Side-chain changes in a minibinder against a uracil-DNA glycosylase-like protein

The surface that the binder covers is formed by two short helical stretches and their neighbouring loops, and presents hydrophobic side chains bordered by polar and charged ones. It belongs to a uracil-DNA glycosylase-like domain-containing protein from Bacillota. The binder is an 88-residue helical protein that approaches it with helices 1 and 3.

Target sequence: MSIRGFCPFVNGDSKILILGSFPSVKSREENFYYGNRQNRFWSTLAQIFGEKLPTTVEEKKSMLLKHNVALWDVVVECEIEGSLDANIKNAVVCDMTQIFKTADIKRIFLNGGAAKKYFKKAYPNLMAITDCLPSTSPANAKFDFKIWKKTLTSALAERGKQ

Starting binder: MSEEDKKKARERSEEVFERLKDVEDPELKEIAKRMRELAKKMIEVFELEKFERKLRKFVIAHGLALASGDVDEAYKLLKEVEKAIESQ

The two are predicted to dock like this:
Amino acid sequence: MSIRGFCPFVNGDSKILILGSFPSVKSREENFYYGNRQNRFWSTLAQIFGEKLPTTVEEKKSMLLKHNVALWDVVVECEIEGSLDANIKNAVVCDMTQIFKTADIKRIFLNGGAAKKYFKKAYPNLMAITDCLPSTSPANAKFDFKIWKKTLTSALAERGKQ
Amino acid sequence: MSEEDKKKARERSEEVFERLKDVEDPELKEIAKRMRELAKKMIEVFELEKFERKLRKFVIAHGLALASGDVDEAYKLLKEVEKAIESQ
């Protein structure tokens, strides 16, 4: 039985797009991205932005909007057991046209290897404006905050140009 | 643009167009070939920020065209760049 993920969190001011693979069970239960308290996503963004760690969905949305960050997932519908990306089957990939119609996205970031796999297959040419980042999942023992900080800081500087 | 900026623009252009040169669609291949030549001219007449914006818009239009089969936006951007260069 297929499960749908989230609609994109994006508006006309968004400049950076971060794509995961598919929402975890905890994220679907909370009805917002990266809901597992052990996921490093929110603490990583907050540290990079110099912000207080957001704990409510409203605080998370506010931080994203303040910094012109959009969120989505590469897989928008699939069959999955639990939260592991390896269990994704029969994936339906996101339609990037609506993102680019809504916002002038300058950089795309893929959070983890599954997001990279599906996105590169569907949109190989968009990889030219895309960076791959180590998964923020608690399951990723090789998470590297320095890579996230270096890469996003460069994109934040470019966000202010034009 | 400065010589440092020109170096960045040339490196960026090479990275982009190496990814695009092997597309199977003959029309998209020709559009990318034409845009690659225009990028050399953009480097000589635009500031880095304008170059990067034009190149990014092209990458997006070309990438969506590859997925959808609709090349109209990629052609439109090619023509806009040609016109912008000529107005310098």

All structures and changes in binding reported here are predictions, not measurements. Each trial modifies the best design so far, called the reference, and is compared with it.

1. Consider first V71T, which is predicted to leave binding about the same. Binder position 71 lies in helix 4, where neither valine nor threonine makes a lasting contact with the target, so the added hydroxyl has no partner there. The starting design remains the reference.

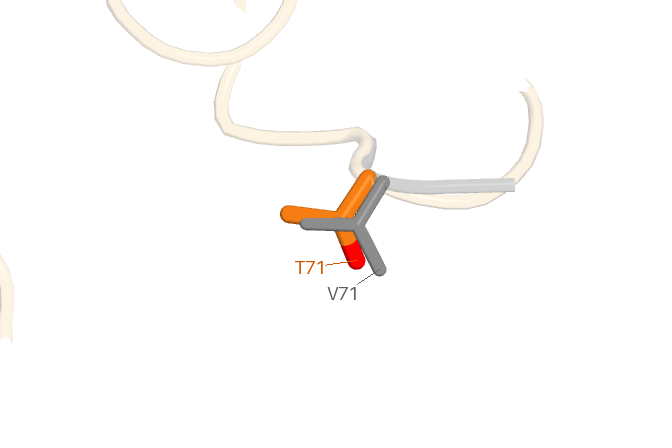
V71T, with no target residue near enough to draw; in all close-ups the old side chain is gray, the new one orange and target residues blue. The close-ups each come from a single predicted structure, whose polar contacts are dashed; some don't hold up in repeat predictions, and the text doesn't count them.

2. Predicted binding by the L20F and L64N variant falls far below that of the reference. Binder L20, in helix 1, rests against target N125, while L64, in helix 3, covers the largely hydrophobic patch of M96, T97 and F100. The variant cannot be placed reliably on the target. Either added bulk at 20 or a polar amide at 64 could be responsible, and both changes are discarded.

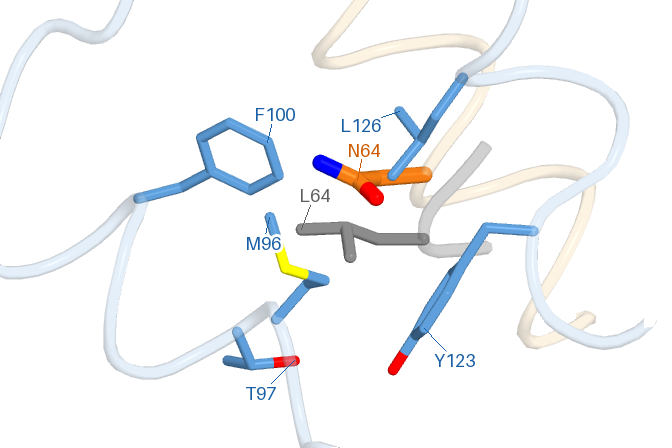
L64N laid onto the earlier design's pose, with target M96, T97, F100, Y123 and L126.

3. R56Q with A67I amounts to a probable large impairment. In helix 3, binder R56 forms a salt bridge with target D104 and lies along K106, and A67 touches Y123. Glutamine removes the charge and isoleucine demands more room, but no dependable model of the complex emerges and the effects cannot be separated. Neither change is kept.

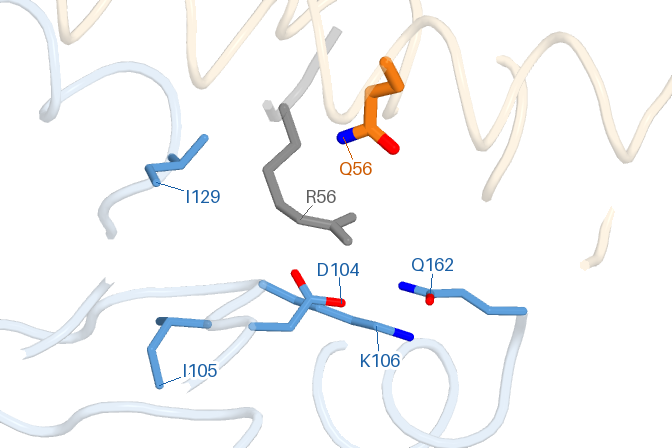
R56Q laid onto the earlier design's pose, with target D104, I105, K106, I129 and Q162.

4. The binder is next changed by I60K, and a large loss of predicted binding follows. I60, in helix 3, sits against target F100 and I129. With lysine, the binding arrangement becomes uncertain, plausibly because a charged group is costly to bury between hydrophobic side chains. Isoleucine stays.

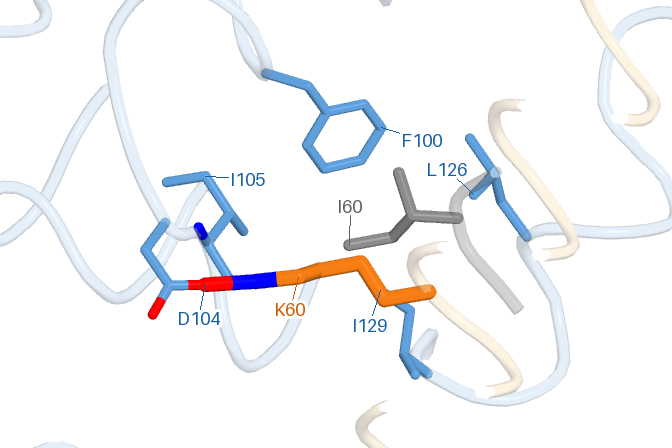
I60K, with target F100, D104, I105, L126 and I129.

5. L20F alone gives a far worse predicted binder. Leucine meets target N125, whereas the phenylalanine variant has no trustworthy placement; the ring may be too large for the space. The change is rejected. Since it suffices for a loss like that in trial 2, that trial says little about L64N.

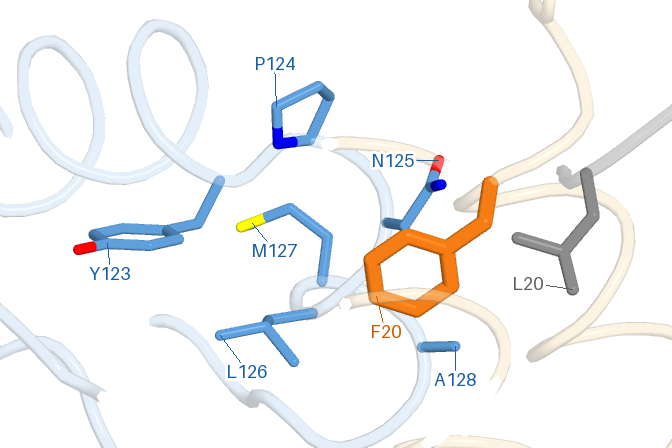
L20F laid onto the earlier design's pose, with target Y123, P124, N125, L126, M127 and A128.

6. Against the reference, R12N likely loses on binding. From helix 1, binder R12 donates a hydrogen bond to the backbone of target A128. Asparagine, presumably too short, makes no persistent contact. A backbone hydrogen bond appears between binder H62 and target N125 but evidently does not compensate, and arginine is retained.

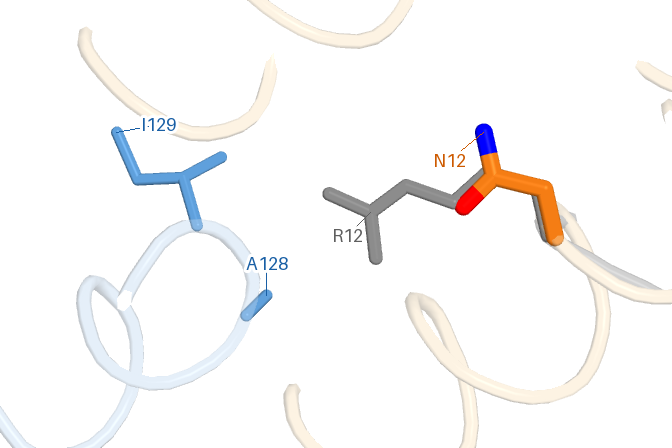
R12N, with target A128 and I129.

7. Consider now K57Y with L64Y, a pair predicted to hurt binding severely. In helix 3, the first change removes binder K57's salt bridge to target D104, and the second puts a large ring with a hydroxyl where leucine meets M96, T97 and F100. The complex cannot be modelled with confidence. Lost charge and crowding are both possible causes, and the reference stands.

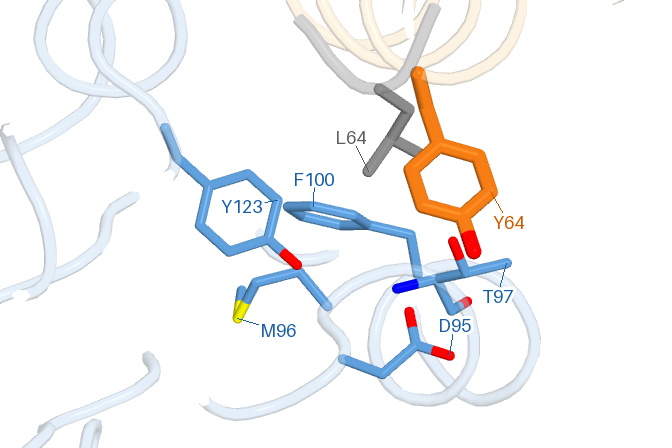
L64Y laid onto the earlier design's pose, with target D95, M96, T97, F100 and Y123.

8. Predicted binding by the I60Q variant trails the reference by a wide margin. Glutamine still touches target F100 and hydrogen-bonds to the backbone of I105, but gives up I129. In helix 1, binder V23 reaches target N125 while R19 leaves M127. A new hydrogen bond appears to be a poor substitute for isoleucine's hydrophobic fit, and the change is dropped.

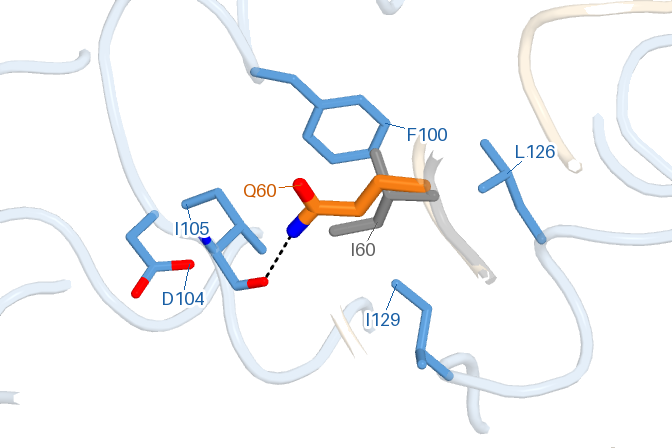
I60Q, with target F100, D104, I105, L126 and I129.

9. I60L represents a probable large impairment. Leucine keeps the contacts with target F100 and I129. Elsewhere, binder V23 and the H62 backbone engage N125 and V59 meets L126, while the K57 salt bridge to D104 is lost. These shifts do not clearly explain so large a loss. Together with lysine and glutamine, however, the result suggests that the site needs isoleucine's β-branched shape as well as its hydrophobicity. I60 is kept.

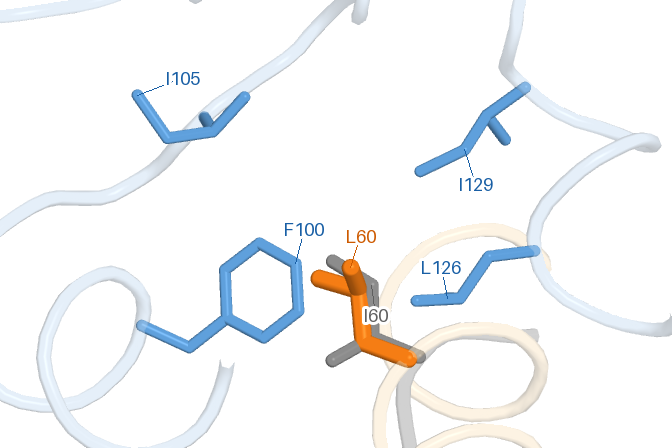
I60L, with target F100, I105, L126 and I129.

10. The binder is changed by R53E and L66N, both in helix 3, and predicted binding is enhanced. R53 only grazes target Q162, and E53 has no stable contact. Position 66 moves from target P124 to N125, a natural neighbour for another amide. Binder R12 also comes close to the like-charged target R107. The gain could reflect the polar side chain at 66 or the binder's more negative charge, so neither change can be credited alone. Both enter the new reference.

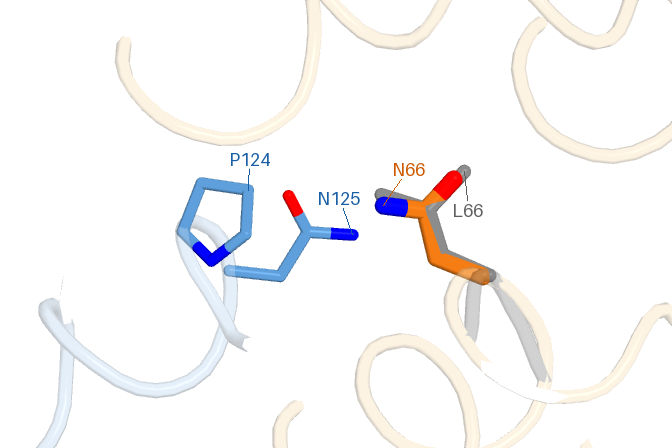
L66N, with target P124 and N125.

11. R19I yields a better predicted binder. At this helix 1 position, arginine and isoleucine both lie against target M127 and A128, so the contacts alone do not explain the gain. A compact hydrophobic side chain may suit these nonpolar residues better than a flexible, charged one. The change is carried forward.

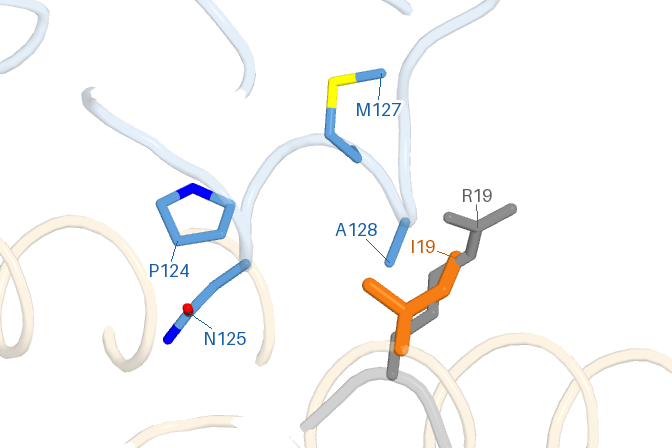
R19I, with target P124, N125, M127 and A128.

12. Against the reference, H62F likely wins on binding. In helix 3, binder H62 hydrogen-bonds to target N125 through both side chain and backbone; phenylalanine instead rests against it. Binder I19 now touches N125 as well, and N66 forms a hydrogen bond to it. One reading is that N125 is well served by nonpolar cover with a polar partner alongside. This variant becomes the reference.

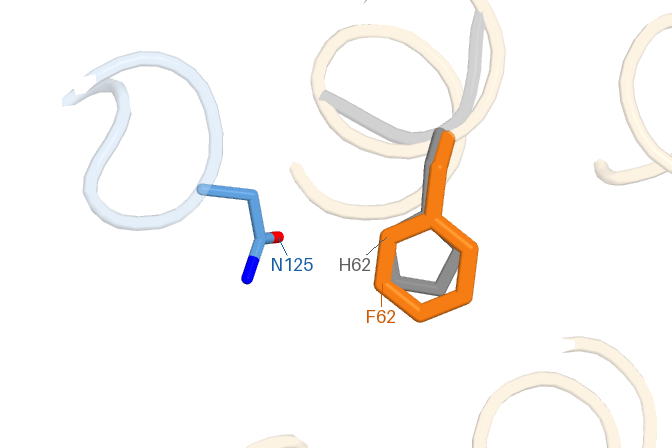
H62F, with target N125.

13. Consider R56Q on its own, which is predicted to weaken binding. In the reference, binder R56 pairs with target D104, hydrogen-bonds to the I105 backbone and lies along K106. Glutamine bonds to the backbones of I105 and K106 and touches K106 and I129, but cannot form the salt bridge. The charge pair therefore seems worth more than the added neutral contacts, and R56 stays.

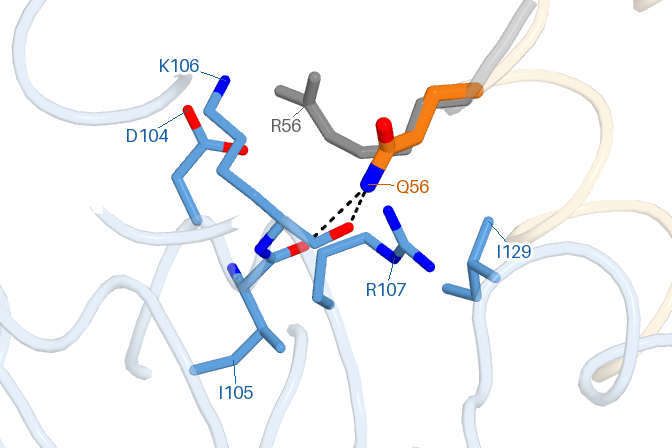
R56Q, with target D104, I105, K106, R107 and I129.

14. Predicted binding by the R12S variant falls short of the reference. Serine removes the positive charge near target R107, but also the hydrogen bond to the A128 backbone, and finds no regular partner. As with asparagine, reach appears to be lacking, and relief from repulsion does not seem to repay the loss. R12 is retained.

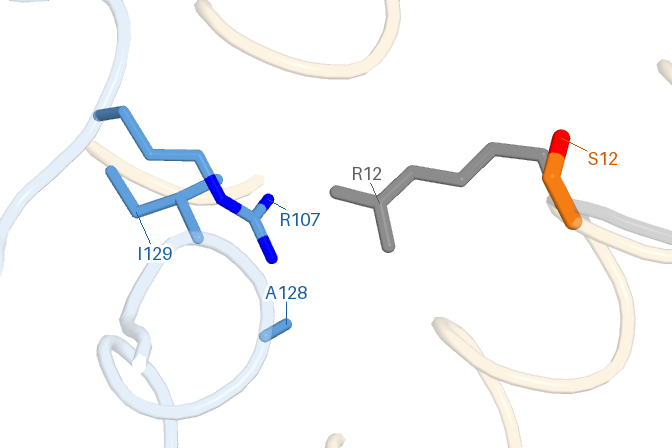
R12S, with target R107, A128 and I129.

15. I19T with L64F is a probable large impairment. Binder T19 keeps target A128 but trades close contact with N125 for a backbone hydrogen bond. F64 touches only T97, losing M96 and F100, and binder R12 moves away from target R107. Poorer coverage of the hydrophobic patch is a plausible cause, although threonine may contribute. Neither change is adopted.

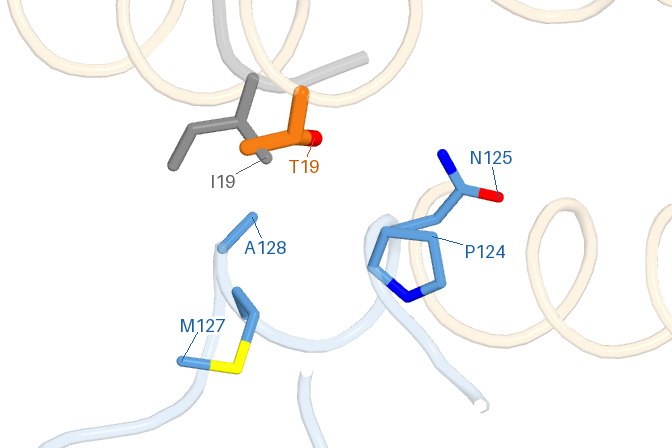
I19T, with target P124, N125, M127 and A128.

16. The binder is changed by I19Q, and predicted binding declines. Glutamine stays against target A128 and adds a hydrogen bond to its backbone, but loses isoleucine's contact with N125. In line with the arginine and threonine variants, this suggests that nonpolar contact matters more here than hydrogen bonding. I19 remains.

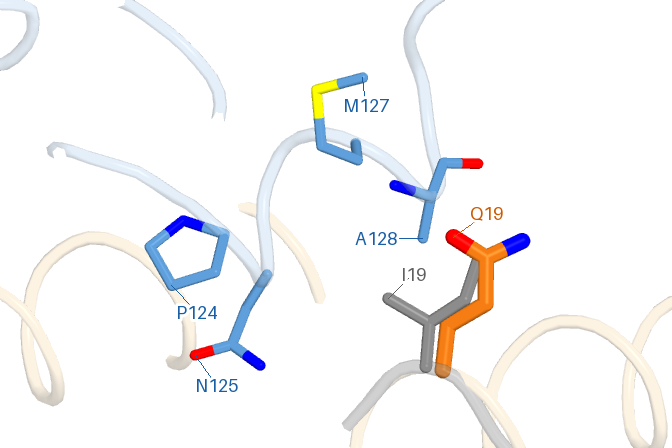
I19Q, with target P124, N125, M127 and A128.

The best design overall is that of trial 12, carrying R19I, R53E, H62F and L66N. Its interface is modelled with confidence, and it is predicted to bind far better than the starting design.

Final binder: MSEEDKKKARERSEEVFEILKDVEDPELKEIAKRMRELAKKMIEVFELEKFEEKLRKFVIAFGLANASGDVDEAYKLLKEVEKAIESQ

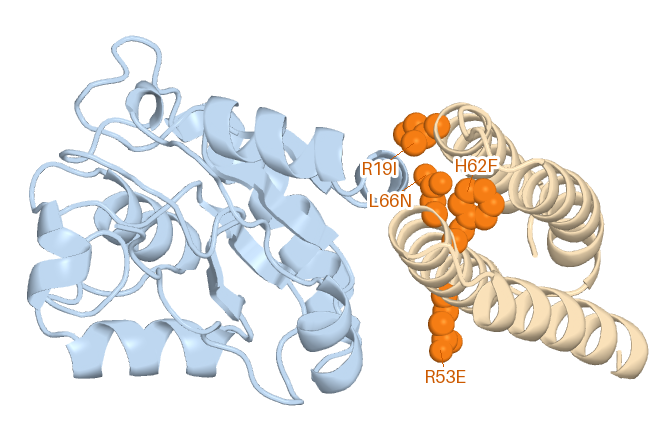
The final complex, with the target pale blue, the binder pale orange and side chains that differ from the start as orange spheres.

For this target, the predictions favor a closely fitted aliphatic centre on helix 3: isoleucine at binder position 60 against target F100 and I129, and probably leucine at 64 against M96, T97 and F100, although 64 is never changed alone. V59 and A67 flank this centre, but their individual roles are untested. Around target N125, the preference is for isoleucine at 19, leucine at 20 and phenylalanine at 62, with asparagine at 66, introduced together with E53, as a hydrogen-bond partner. At the margins, arginine is favored at 56 for its salt bridge to D104 and at 12 for its reach to the A128 backbone.

The predictions argue against shortening these arginines, enlarging L20 to phenylalanine, placing polar side chains at 19 or 60, and treating leucine as interchangeable with I60. On this surface, a new hydrogen bond is not expected to make up for a lost hydrophobic fit or salt bridge.